User: The target is a GntR family transcriptional regulator from Erysipelotrichaceae: MFSIKTQSRIPIFEQLKKQILEYISAGVLHGDDQLPSVRMLASSLGINPNTVAKAYQELEAKHIIYKVQGKGCFICPDHIDVLIREEKLSQFDDCVRDMKRHSIAADELEGRIRRIYREEDQHA

The starting design is an 83-residue minibinder: SEEEEEEEEEEEEEEEEEEEREIREIARQLRSKLPRDELIEIYEFLARMLENAHNEELKIRLILLLFIVKNRLEEAEEEEESQ

The two are predicted to dock like this:
């Protein structure tokens, strides 16, 4: 029972950024795909438009999205492979942290990594 | 009572976990091009989930997916008109 969850919650603008990055990494959002407008997304979520705008501004500053005046925000086709790589490594880190919490030894993880890398790539 | 509040909270957490699993499966399906009728079924399913959504993270996921599916339906309609 979590009665004090507000301190452990990720701010909404971070949740927006994370989810957009996850859909890019998963291949659901492609380069040049359009995102919802700030106003539409804020209205649908029932939140302050400035929160959505902050998330989009931070994504734009990192060149993850780009703005086209009069049309909205779009996924940057450049750097998608870098974004996917970084998101995959972040997911890996989270999995490792979870396994560490369950007392799975680092040596076992290293062994599994080496075994998987020794397997031949079927699409190569 | 306190017991009723605890039971309601546990039910909400289990519902949220199942909903998150369903959303991840739908996202996996959306990696591939889908027929128009499947996209409509997905849209309707996601819209119903959004009506019942009660946390912000779930709403963010659903609204983004609904927008993506809507755009894909528009693309499918344009392809039919061009043929």
């Amino acid at each position: 029972m979590f009665s004090i969850k507000t301190q452990s919650r990720i701010p909404i603008f971070e949740q927006l950024k994370k989810q957009i990055l996850e859909y890019i990494s998963a291949g659901v959002l492609h380069g040049d795909d359009q995102l919802p407008s700030v106003r539409m997304l804020a209205s649908s979520l029932g939140i302050n438009p400035n929160t959505v705008a902050k998330a989009y501004q931070e994504l734009e500053a990192k060149h993850i999205i780009y703005k086209v005046q009069g049309k909205g925000c779009f996924i940057c086709p450049d750097h998608i492979d870098v974004l996917i790589r970084e998101e995959k490594l972040s997911q890996f880190d989270d999995c490792v942290r979870d396994m560490k919490r369950h007392s799975i030894a680092a040596d076992e993880l290293e062994g599994r990594i080496r075994r998987i890398y020794r397997e031949e790539d079927q699409h190569a | 009572s306190e017991e009723e509040e605890e039971e309601e909270e546990e039910e909400e957490e289990e519902e949220e976990e199942e909903e998150e699993r369903e959303i991840r499966e739908i996202a996996r399906q959306l990696r591939s091009k889908l027929p128009r009728d499947e996209l409509i079924e997905i849209y309707e399913f996601l819209a119903r989930m959004l009506e019942n959504a009660h946390n912000e993270e779930l709403k963010i996921r659903l609204i983004l997916l609904l927008f993506i599916v809507k755009n894909r339906l528009e693309e499918a309609e344009e392809e039919e008109e061009s043929q």

Where do they meet?

Expert: The binder's third helix lies across a largely hydrophobic patch formed by the target's helices (L16, Q19, Y23, M40, L45) and loops (V28, L29, Q34 to P36). All structures and effects on binding here are model predictions, with nothing measured in an assay.

User: The first step is L64Q, in the binder's third helix. What happens?

Expert: It is predicted to impair binding severely, so L64 stays. Leucine rests against the target's Q19, Y23 and P36, whereas with glutamine the binder cannot be placed reliably. Burying a polar amide there is probably costly.

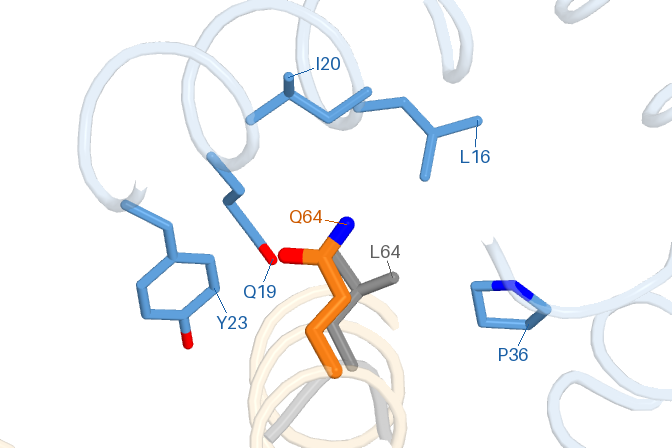
L64Q near the target's L16, Q19, I20, Y23 and P36, with the old side chain gray, the new one orange and target residues blue. Only one of the repeated predictions is pictured each time, with dashes for its possible hydrogen bonds; the discussion ignores those that don't recur across predictions.

User: What about F67W, one turn along?

Expert: The modelled interface improves, making this the best design so far. Tryptophan keeps phenylalanine's contacts with the target's Q34, L35, P36 and M40 and adds a hydrogen bond to the Q34 backbone. Its ring NH, a donor that phenylalanine lacks, likely explains the gain.

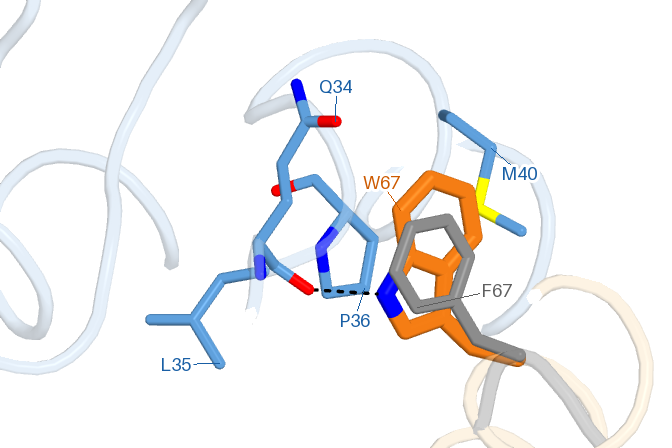
F67W beside the target's Q34, L35, P36 and M40.

User: With W67 in place, what does R61A do in the same helix?

Expert: Predicted binding hardly changes, and R61 is retained. Alanine gives up the hydrogen bond to the target's Q19, but still touches that residue and keeps its backbone hydrogen bond to the target's Y23. The side-chain bond seems dispensable.

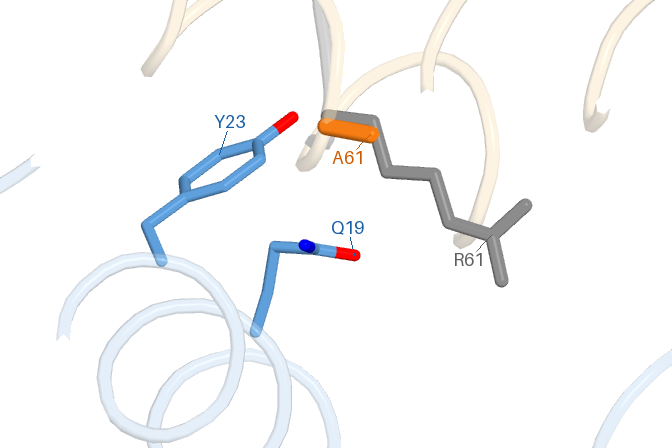
R61A with the target's Q19 and Y23.

User: And E74K, further down that helix?

Expert: It comes out level in the prediction and is not kept. Neither side chain has a lasting contact with the target, which may be why reversing the charge matters little.

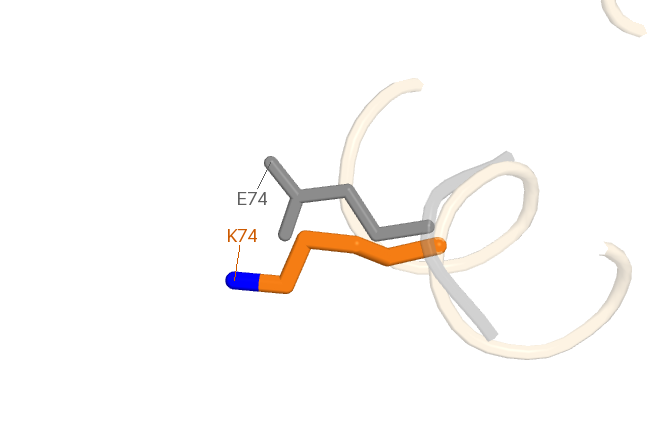
E74K, with no target residue near enough to draw.

User: How does E56K/N71I/R72I fare, all in the third helix?

Expert: The combination is expected to hurt and is dropped. Position 56 still meets the target's I12, and 71 still grazes Q34, but I72 loses arginine's hydrogen bond to the target's V28 backbone. Elsewhere, binder R61 comes near the like-charged target K18 and binder I60 leaves target L16. New contacts with the target's L41 and Y23 apparently fail to compensate, though no single mutation can be blamed.

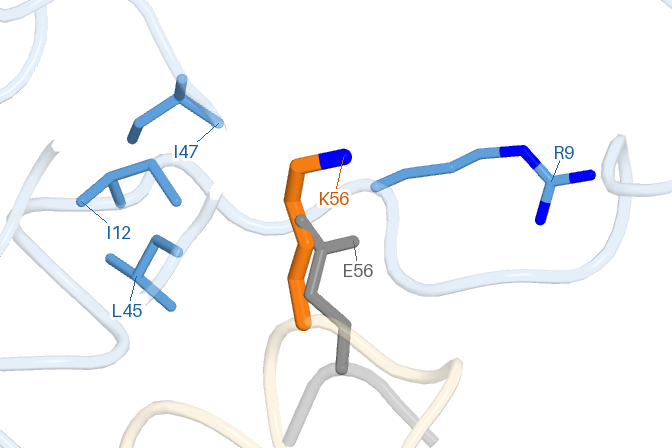
E56K with the target's R9, I12, L45 and I47.

User: What comes of L50M, in the second helix?

Expert: The modelled interface is about as good as before, so the mutation is not adopted. Leucine has no stable target contact, while methionine just brushes the target's S44. Binder I63 also reaches target L41, without evident benefit.

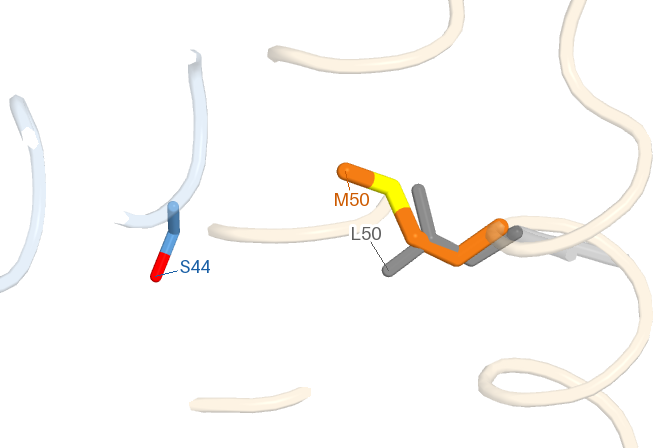
L50M near the target's S44.

User: Back in the third helix, what about I68F?

Expert: It comes out far behind in the prediction, and I68 remains. Phenylalanine keeps isoleucine's contacts with the target's V28 and L29 and adds L35, while binder L64 gains target L41. These contacts don't explain the drop, though the rigid ring may fit poorly against the loop.

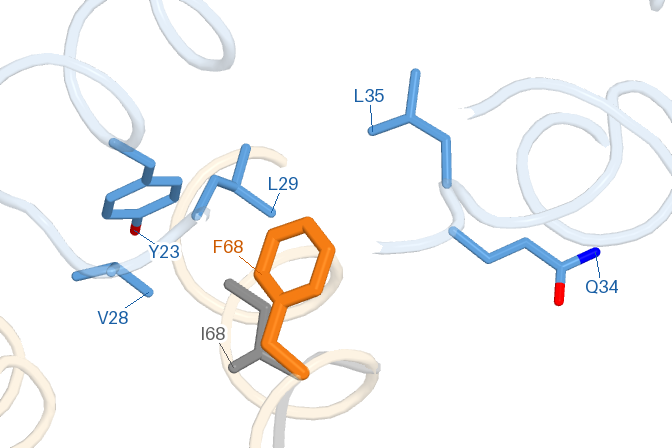
I68F among the target's Y23, V28, L29, Q34 and L35.

User: What does H54K do, in a binder loop?

Expert: It is expected to make little difference, so H54 stays. Neither histidine nor lysine engages the target consistently.

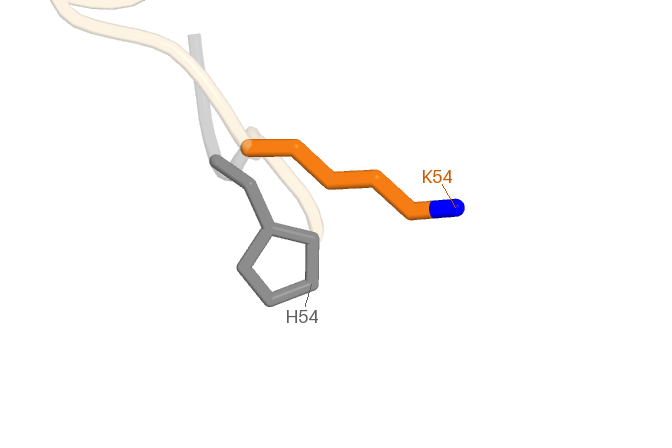
H54K, with no target residue within drawing range.

User: And R31T, in the first helix?

Expert: The prediction is essentially unchanged, and R31 is kept. In the best design so far, arginine lies against the target's G27, while threonine only skims A26, G27 and V28. This contact appears to contribute little.

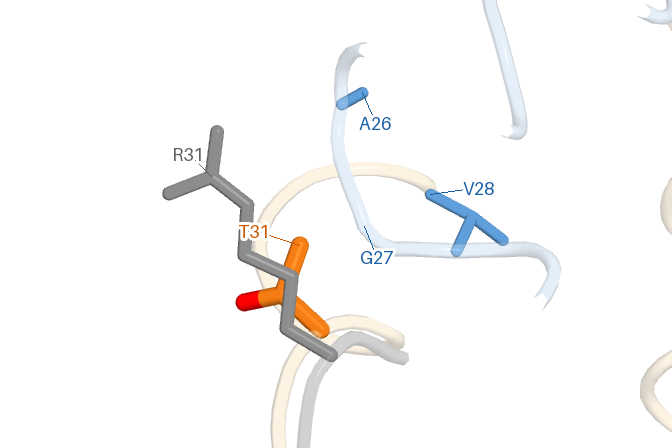
R31T beside the target's A26, G27 and V28.

User: The next step is R61K/I63A/E81A, in the third helix. How does it compare?

Expert: It roughly ties in the prediction and is not carried forward. Like alanine earlier, K61 loses the hydrogen bond to target Q19. A63 keeps target L45 but loses S44, and position 81 has no steady partner either way. Binder L64 picks up target L41, possibly offsetting small losses.

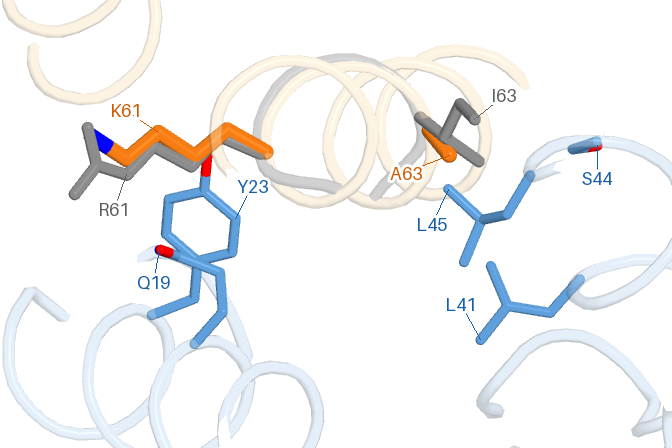
R61K/I63A with the target's Q19, Y23, L41, S44 and L45.

User: What about E57V/I60Y/I63W, along the same helix?

Expert: The modelled interface deteriorates sharply, so all three are discarded. V57 loses glutamate's salt bridge to target K18. Y60 keeps the target's L16 and L45 but trades Q15 and Q19 for I12, which binder E56 no longer touches. W63 adds the target's P36, M40 and L41 and a hydrogen bond to S44. The lost salt bridge or crowding by two large rings could be responsible, but this step cannot separate them.

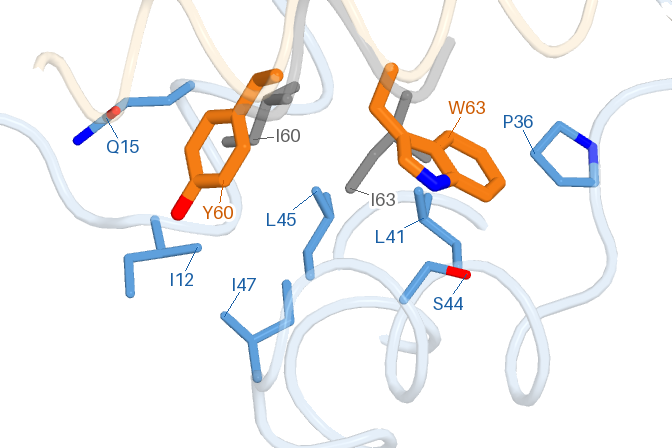
I60Y/I63W among the target's I12, Q15, P36, L41, S44, L45 and I47.

User: And R36K/L50M/N71M, spanning the second and third helices?

Expert: Together they are predicted to boost binding, and they join W67 in the best design so far. Where asparagine only grazes target Q34, the longer M71 settles against D33 and Q34. M50 brushes target S44, and position 36 stays out of steady contact. Binder R72 gains a salt bridge to target D33, while binder I63 and I68 reach the target's L41 and Y23, respectively. Since L50M alone is neutral, N71M is a plausible contributor, but it is never tried by itself.

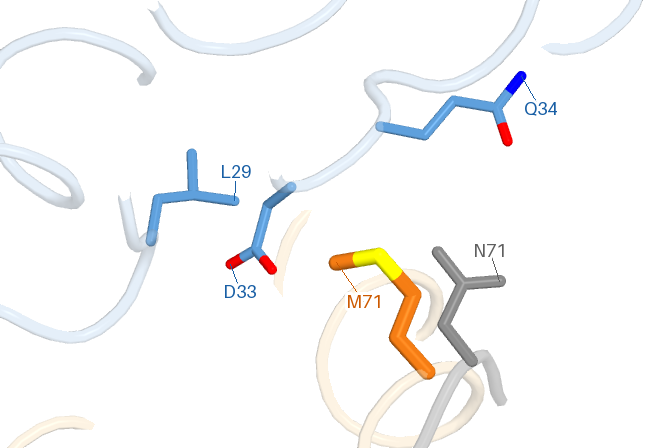
N71M beside the target's L29, D33 and Q34.

User: On that design, what does L64V do?

Expert: It is predicted to diminish binding greatly, so leucine stays. L64 touches the target's Q19, I20, Y23 and P36, whereas valine reaches only Y23. Taken with L64Q, this suggests the position needs both a nonpolar side chain and leucine's reach.

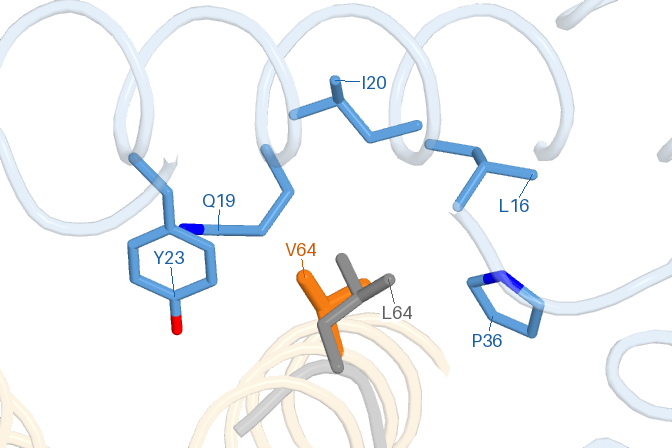
L64V with the target's L16, Q19, I20, Y23 and P36.

User: How about M50S, in the second helix?

Expert: Predicted binding holds about steady, and M50 remains. Serine loses the faint touch on target S44. Binder K59 gains target L45, and target L41 meets binder L64 in place of I63. Methionine here seems to matter little.

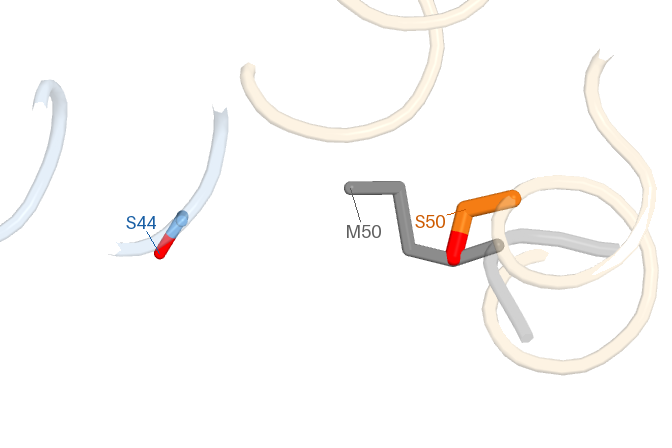
M50S near the target's S44.

User: What happens with E13D/L30K/R72H, in the first and third helices?

Expert: This set is expected to hurt badly and is rejected. D13 loses the salt bridge to target K5, and K30 loses leucine's packing against target V28. H72 makes neither arginine's hydrogen bond to the V28 backbone nor its salt bridge to target D33. The binder also shifts, its L64 leaving target I20 and its I68 leaving target Y23. The original residues may jointly hold it in position, though their separate shares are unknown.

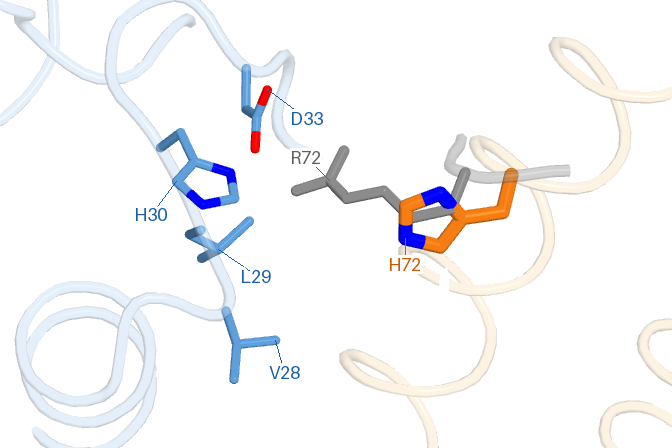
R72H with the target's V28, L29, H30 and D33.

User: And E20S, in the first helix?

Expert: It lands neither ahead nor behind in the prediction, so E20 stays. Both glutamate and serine lack a persistent partner on the target.

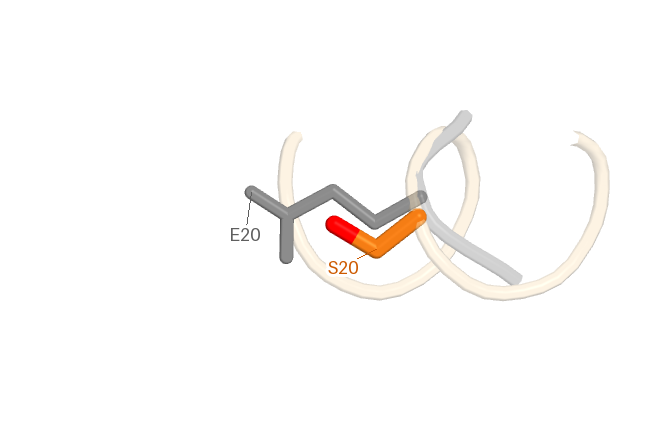
E20S, with no target residue close enough to show.

User: Which design is best overall?

Expert: The one carrying R36K/L50M/F67W/N71M, which comes out far ahead of the start in the prediction and has a confidently modelled interface: SEEEEEEEEEEEEEEEEEEEREIREIARQLRSKLPKDELIEIYEFLARMMENAHNEELKIRLILLLWIVKMRLEEAEEEEESQ

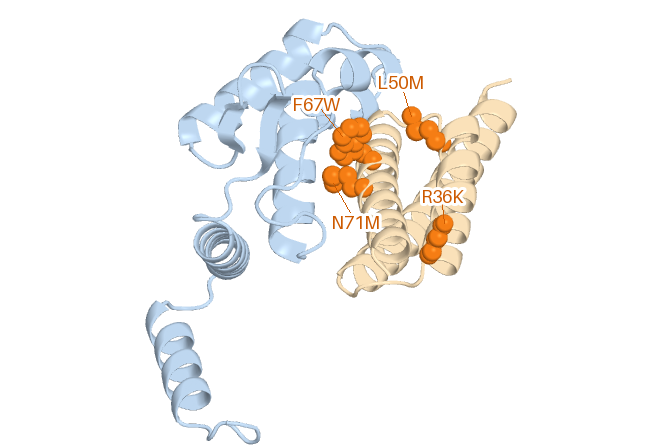
The final complex, with the target pale blue, the binder pale orange and the side chains of R36K/L50M/F67W/N71M as orange spheres.

User: So what does this target want from a binder?

Expert: The predictions favor a helix with a closely fitted hydrophobic face. On the binder, that means leucine at 64 reaching the target's Q19, I20, Y23 and P36, isoleucine at 68 against V28 and L29, and tryptophan at 67 to combine packing with a hydrogen bond to the Q34 backbone.

Less certainly, because they change only in groups, the predictions favor binder I60 against target L16 and L45, M71 against target D33 and Q34, and R72 bonding to target V28 and D33. The same caution applies to binder L30 on target V28 and to the salt bridges from binder E13 and E57 to target K5 and K18.

Binder positions 20, 31, 50, 54, 61 and 74 tolerate the single mutations tried. The predictions argue against a polar or shorter residue at 64, phenylalanine at 68, and combinations that remove R72 or put large rings at 60 and 63 while losing E57. Fit appears to matter more than simply touching more of the target.